# Side-chain changes in a nanobody against an S24 family peptidase

The site on this S24 family peptidase from Paraburkholderia posed a mixed chemical problem. Aromatic rings on its strands lay beside acidic side chains and exposed backbone, so a binder had to cover a greasy surface while supplying partners for the polar groups next to it. All structures and binding outcomes described here came from computation, and none was measured.

Target sequence: MTERYLSFPMPNNDMRPRIKAGEAVIYDTQGGAEPGDDVVIELVDGGFIVRELIARTDDGFRLKSYAPSAVGALPTARVAAVYPVVARARPAFMKEIEANQGVQS

Starting nanobody (VHH): QVQLVESGGGLVRPGGSLRLSCAASGSTFGILTMGWYRQAPGKQRELVARITIHGTINYADSVKGRFTISRDNAKNAVYLQMNSLKPEDTAVYYCNARRFGYGEKEYWGQGTQVTVSS

Predicted structure:
């Protein structure tokens, strides 16, 4: 992996109003996530979810959604990686940035 | 709309090799996971291999050690190197892409036939 920051569109409203469905979620592939961060969680089955990291525990992660407001646990065995979210952006802004940098998407 | 175009299928003898290719085109923002599924006549479609944009890979137990998935993120392309092919690998192989974002979540190619016959 050579790119530090990657993005994808937020898949749902689970983190509303913090991150709305369709907004770009920009995350740091090299950074460490800390309690209080919104995080992108890569699952071992190839899935991705976005939550707030509440705590790392001995056997997993405590994670929070906002719509609905809920705290749940995700076992370490289910998680391939946890990446901190560093920004959210309008999709139009991401297209503008890609065009100005000559990036094809 | 995302279009997936597969290539590389064919007829091969047991023990032979084939390499499948699949490229995604169109609106590919949010395609984080790509892979291959297969379906033999009268059977359910099953996962063969999948790979995320970060390189996390899953294989079906029946193909581990024989098949290798790889991905070119810049091209939104995924490849399946199939070695030591067996008659039970005979199936239509489908490229799959999963979009993590608003709207449609999964896309499928048209399929490419792989036949392993002595």
């Amino acid at each position: 992996m050579t790119e530090r920051y990657l993005s994808f569109p937020m898949p749902n409203n689970d983190m509303r109003p913090r991150i709305k469905a369709g907004e770009a979620v920009i995350y740091d592939t090299q950074g460490g996530a800390e309690p209080g961060d919104d995080v992108v969680i890569e699952l071992v089955d190839g899935g991705f979810i976005v939550r707030e990291l509440i705590a790392r525990t001995d056997d997993g992660f405590r994670l929070k959604s906002y719509a609905p407001s809920a705290v749940g646990a995700l076992p370490t065995a289910r998680v391939a990686a946890v990446y901190p979210v560093v920004a959210r952006a309008r999709p139009a802004f991401m297209k503008e940035i890609e065009a100005n940098q000559g990036v094809q998407s | 709309q995302v279009q997936l175009v597969e290539s590389g299928g064919g007829l091969v003898r047991p023990g032979g090799s084939l390499r499948l290719s699949c490229a995604a085109s169109g609106s590919t923002f949010g395609i984080l996971t790509m892979g291959w599924y297969r379906q033999a006549p009268g059977k359910q479609r099953e996962l063969v291999a999948r790979i995320t944009i970060h390189g996390t890979i899953n294989y079906a137990d029946s193909v581990k050690g024989r098949f290798t998935i790889s991905r070119d993120n810049a091209k939104n392309a995924v490849y399946l190197q199939m070695n030591s092919l067996k008659p039970e690998d005979t199936a239509v192989y489908y490229c799959n892409a999963r979009r993590f974002g608003y709207g449609e979540k999964e896309y499928w190619g048209q399929g490419t036939q792989v036949t392993v016959s002595s």

Residues were numbered sequentially along each chain, without an antibody numbering scheme. Each step altered the template, meaning the best design up to that point. All changes were made in the nanobody.

## Step 1: L32M/H54Q

L32 in CDR1 rested against target F8 and F48. H54 in CDR2 hydrogen-bonded to target Y27 and also contacted T29, E42, F48 and Y83. With both replaced, predicted binding was far weaker, and the template stayed. The variant had no reliable placement on the target, and neither change could be blamed alone.

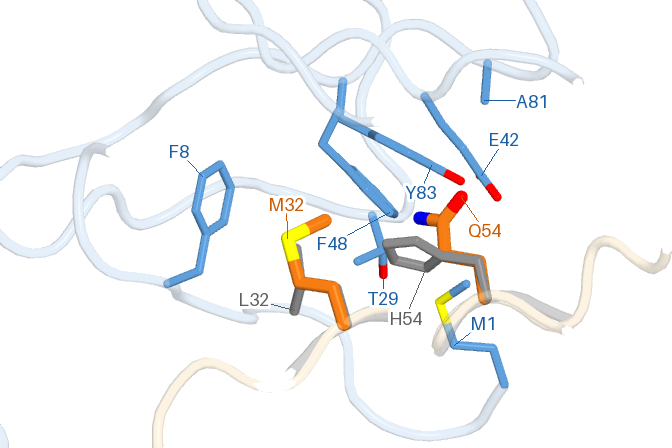
L32M/H54Q laid onto the earlier pose near target F8, E42, F48 and Y83, with old side chains gray, new ones orange and target residues blue. The close-ups each come from a single predicted structure, whose polar contacts are dashed; the text counts only contacts that most of the models share.

## Step 2: L32I/K105R

This step exchanged L32, the contact to target F8 and F48, along with CDR3 residue K105, which had no lasting contact. The pair was predicted to destabilize the complex severely and was dropped. No dependable pose emerged. Isoleucine branches close to the backbone and may have fitted the rings poorly, although its effect was not isolated.

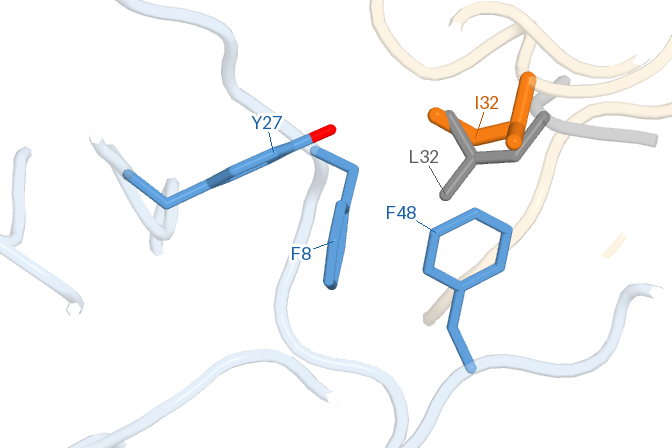
L32I beside target F8, Y27 and F48.

## Step 3: F29Y

F29 in CDR1 lay along target S7, F8 and P9. Adding a hydroxyl to its ring was predicted to improve binding greatly, and the variant became the template. Y29 kept that packing and formed a hydrogen bond to target S7, while nanobody F100 lost its contact with target F8. Tyrosine probably suited this strand because it could engage the serine without giving up the flat ring.

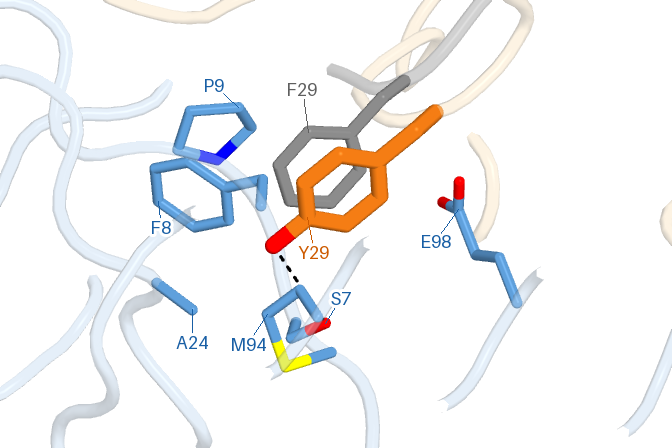
F29Y with target S7, F8, P9 and E98.

## Step 4: G30M

G30 in CDR1 only grazed target F8 and P9. Predicted affinity was much lower with methionine there, so glycine stayed. M30 reached target F8, Y27 and F48, but the nanobody sat in a different pose. The original arrangement may have lacked room for a long side chain, or depended on the backbone freedom of glycine.

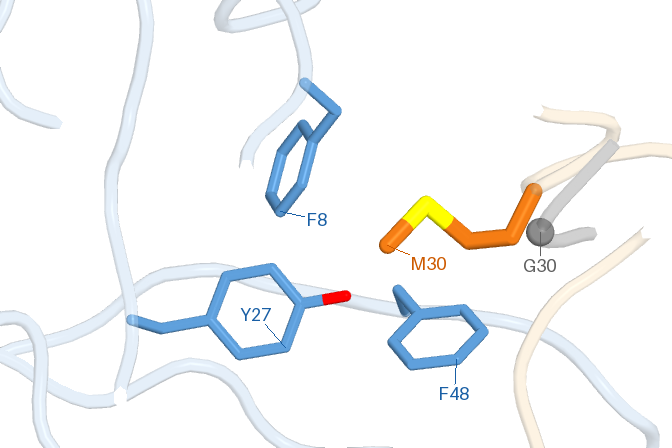
G30M near target F8, Y27 and F48, with the old binder laid onto the new pose.

## Step 5: L32P

Proline took the place of the leucine lying against target F8 and F48. This change was predicted to be very harmful and was not kept. The nanobody could no longer be placed with confidence. Proline has a shorter reach, lacks a backbone NH and restricts loop shape, any of which could have disrupted CDR1.

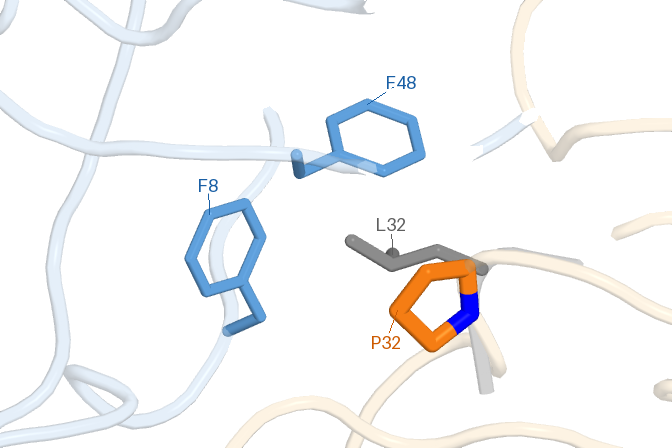
L32P next to target F8 and F48.

## Step 6: L32M/F100I

L32 still contacted target F8 and F48, while F100 in CDR3 lay against target G47 and F48. Together the changes were predicted to stabilize the complex, and both entered the template. M32 kept the contacts of leucine, and I100 packed against target F8, P11 and F48. Nanobody H54 also gained a hydrogen bond to target E42 and moved off target T29.

Flexible methionine and compact isoleucine may have fitted around the two rings more closely, but the credit belonged to the pair. The result did show that M32, also present in step 1, could be accommodated.

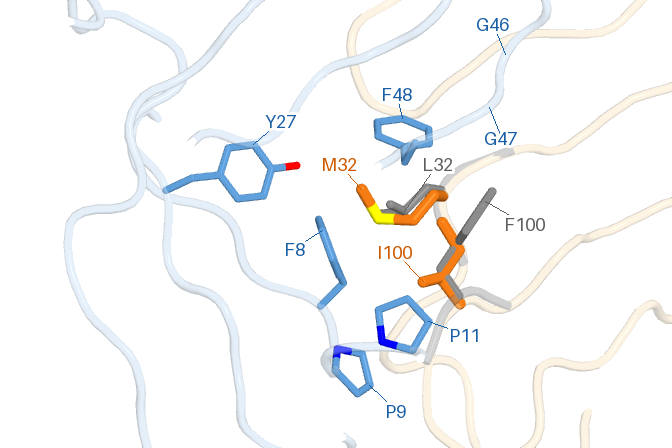
L32M/F100I around target F8, P11, G47 and F48.

## Step 7: M32P

The newly adopted methionine, in contact with target F8 and F48, was changed to proline. Predicted binding was much weaker, and M32 remained. As in step 5, no trustworthy pose was found, which suggested that the difficulty lay with proline itself, whichever residue it replaced.

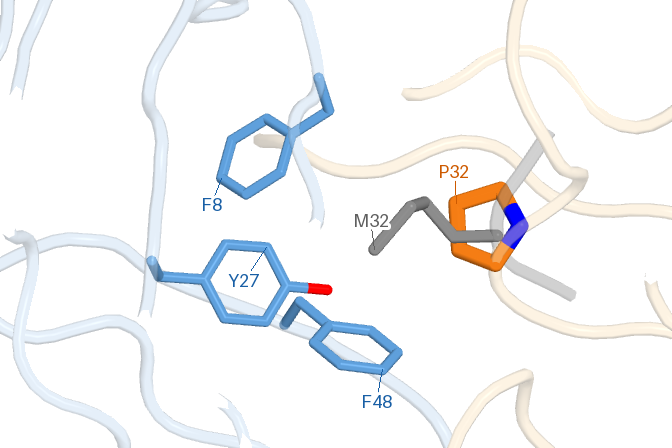
M32P alongside target F8, Y27 and F48.

## Step 8: T52I

T52 in CDR2 hydrogen-bonded to target E42 and packed against E42, G46 and F48. Isoleucine was predicted to impair binding heavily and was set aside. I52 touched the same residues but could not make the hydrogen bond, and the bond from nanobody Y29 to target S7 also disappeared. Covering a carboxylate with hydrocarbon while removing one of its partners was the likely cost.

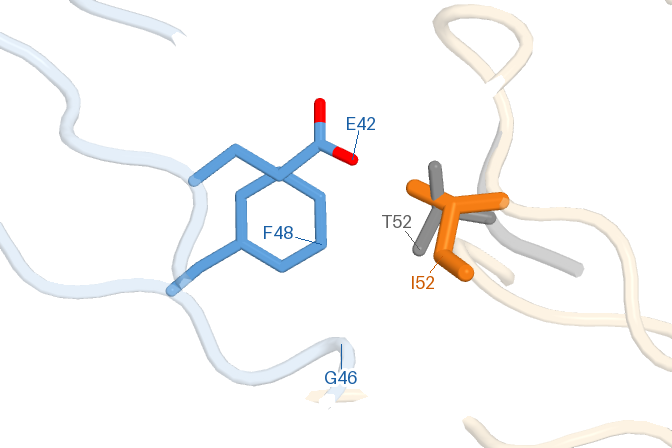
T52I with target E42, G46 and F48.

## Step 9: G30F/H54L

G30 barely reached target F8 and P9, whereas H54 hydrogen-bonded to target Y27 and E42 and lay against F48 and Y83. The double change was predicted to be strongly harmful, leaving the template as it was. It gave no credible pose. A bulky residue at position 30 was a plausible cause given step 4, but leucine at 54 was never tested separately.

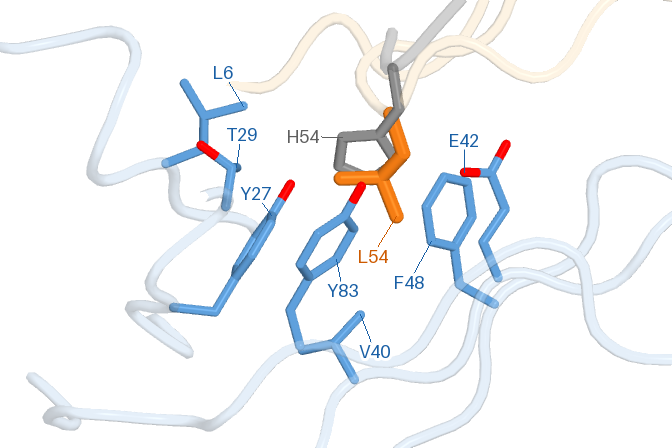
H54L among target Y27, E42, F48 and Y83.

## Step 10: Y29R

In the template, Y29 hydrogen-bonded to target S7 and contacted S7, F8, P9 and E98. With arginine, predicted affinity was lower, so tyrosine was retained. R29 formed a salt bridge with target E98 but abandoned the strand. Elsewhere, nanobody H54 lost its bond to target E42 and touched target T29, and nanobody R98 bonded to the backbone of target D45. The new charge pair apparently did not repay the loss of ring packing and the serine bond.

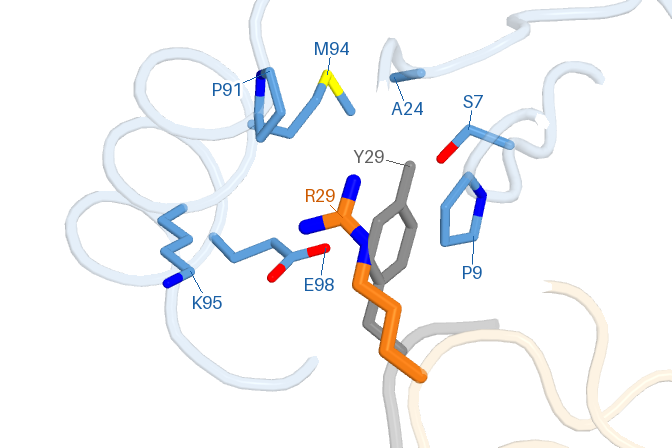
Y29R near target S7, P9 and E98.

## Step 11: Y102F

Y102 in CDR3 made only glancing contact with target M10 and P11. Removing its hydroxyl was predicted to be harmless but brought no clear gain, and the template was unchanged. F102 had no persistent contact with the target, consistent with a peripheral position where the hydroxyl mattered little.

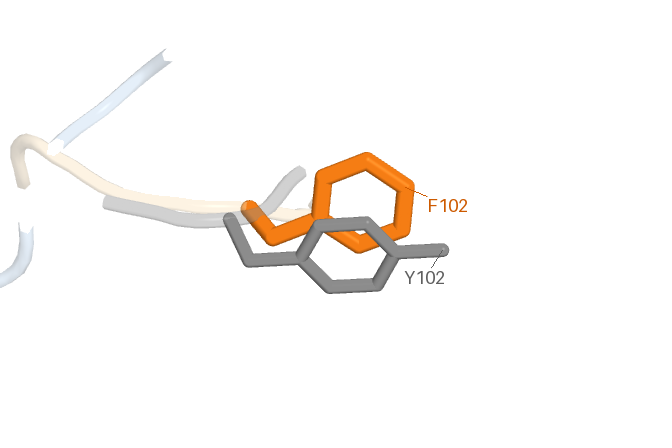
Y102F, with no target residue close enough to be drawn.

## Step 12: T56D

T56 in CDR2 supplied another hydrogen bond to target E42. Aspartate was predicted to destabilize the complex and was not adopted. D56 lay against E42, replacing a hydrogen-bond donor with a second negative charge. Repulsion between the carboxylates probably added to the cost of the lost bond.

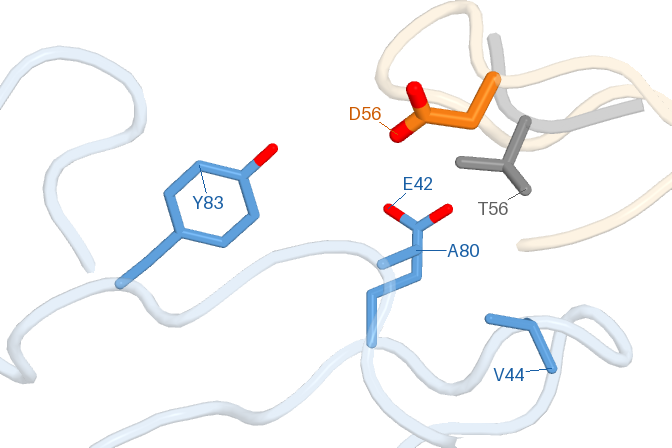
T56D beside target E42, V44 and Y83.

## Step 13: H54Y

Tyrosine replaced the histidine that bonded to target Y27 and E42 and contacted F48 and Y83. Predicted binding was about the same, and H54 stayed. The pose, however, was different: Y54 hydrogen-bonded to target S7 and the backbone of F8, and packed against P9, A24, P91, M94, K95 and E98. The similar outcome therefore described another arrangement and did not show that tyrosine fitted the original site.

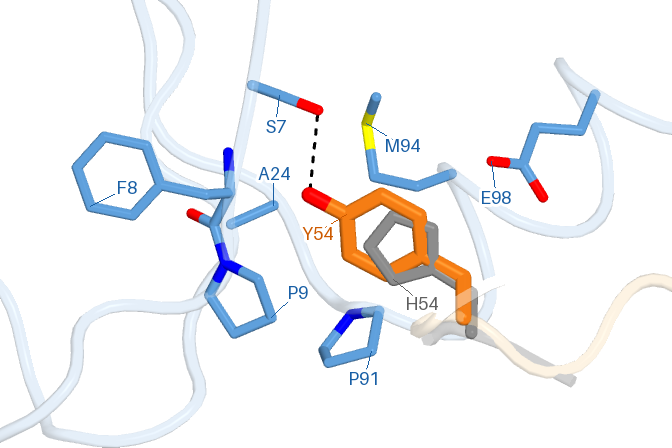
H54Y near target S7, F8, P9 and M94, with the old binder laid onto the new pose.

## Step 14: H54V

The same histidine, with its bonds to target Y27 and E42, was next changed to valine. This was predicted to be helpful, and V54 joined the template. Valine touched only target Y83, but nanobody R50 gained a hydrogen bond to the backbone of target V44, and nanobody R98 gained one to that of D45. A smaller side chain may have let the nanobody settle closer to this loop. The histidine's own bonds were evidently dispensable.

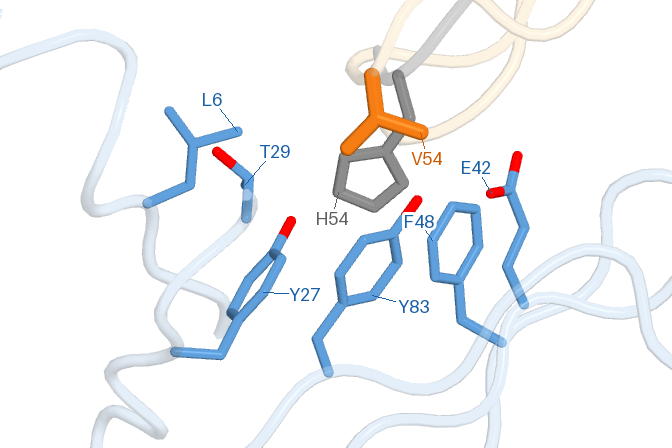
H54V with target Y27, E42, F48 and Y83.

## Step 15: R50K

R50 in CDR2 hydrogen-bonded to the backbone of target V44 and D45 and lay against D45. Although lysine preserved the charge, predicted affinity was far lower, and arginine was kept. K50 held only the bond to D45. Nanobody T33 and R98 lost their bonds to the same loop, and I100 came off target F48. The broad guanidinium group could span neighboring carbonyls, which probably helped position the surrounding interface.

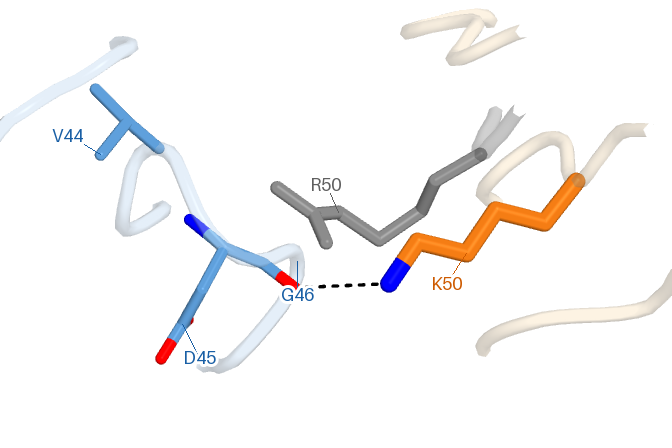
R50K at target V44, D45 and G46.

## Step 16: I100R

I100 packed against target F8, P11 and F48. Arginine here was predicted to impair binding and was not carried forward. R100 kept those contacts and added a hydrogen bond to the backbone of F48, so the contacts alone did not explain the result. Drawing a charged group out of water into a nonpolar patch may have cost more than the bond returned.

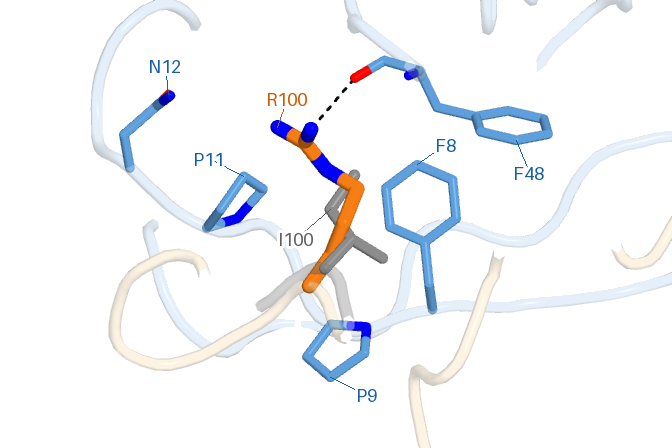
I100R among target F8, P11 and F48.

## Step 17: T33S/G101F

T33 in CDR1 hydrogen-bonded to the backbone of target G46, and G101 in CDR3 brushed target P9, M10 and P11. The combination was predicted to destabilize the complex greatly, and the template stood. Neither new residue held a steady contact. Nanobody Y29 lost its packing on target S7, and I100 lost its packing on F48.

New contacts ran from nanobody Y29 to target E98, from T56 to target E42, and from the G103 backbone to that of target P11, but apparently did not compensate. A looser serine or a reshaped CDR3 could each have contributed.

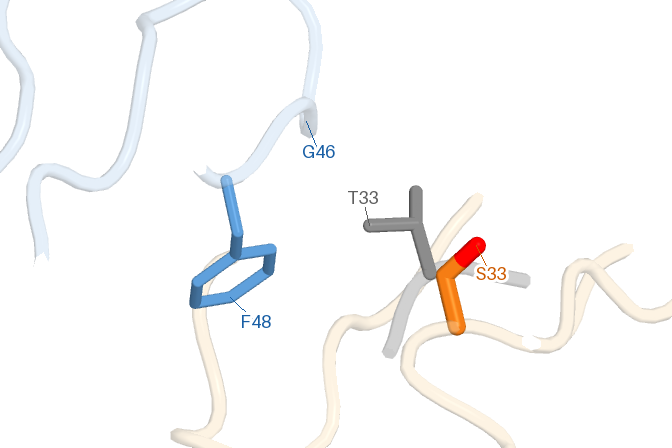
T33S near target G46 and F48.

## The best design and what the target favored

The best design carried F29Y/L32M/H54V/F100I. Its predicted binding was far stronger than that of the starting nanobody, and its interface was modelled with confidence.

Final sequence: QVQLVESGGGLVRPGGSLRLSCAASGSTYGIMTMGWYRQAPGKQRELVARITIVGTINYADSVKGRFTISRDNAKNAVYLQMNSLKPEDTAVYYCNARRIGYGEKEYWGQGTQVTVSS

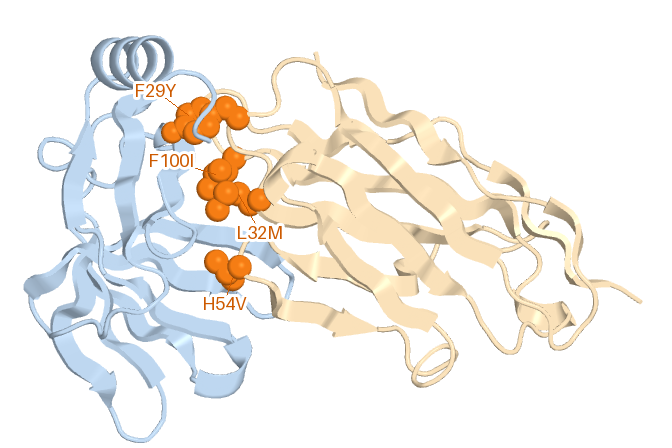
The whole final complex, with the target pale blue, the binder pale orange and the side chains that differ from the start as orange spheres.

On the nonpolar side of the site, the predictions favored an aromatic ring with a hydroxyl at nanobody position 29, lying along target S7, F8 and P9. They favored aliphatic side chains around target F8 and F48, best supplied by M32 and I100 together. Small, nonpolar V54 suited target Y83, and the unvaried I53 contacted target L6.

On the polar side, they favored neutral hydroxyl donors at nanobody positions 52 and 56 for target E42. The target backbone from V44 to G46 was held by nanobody R50, T33 and R98, and lysine was a poor substitute at 50.

The predictions argued against bulk at nanobody position 30, proline at 32, arginine at 29 or 100, and either a purely nonpolar replacement at 52 or an acid at 56 beside target E42. An added salt bridge or hydrogen bond was not enough by itself: the favored designs kept the aromatic patch covered and the acidic edge paired at the same time.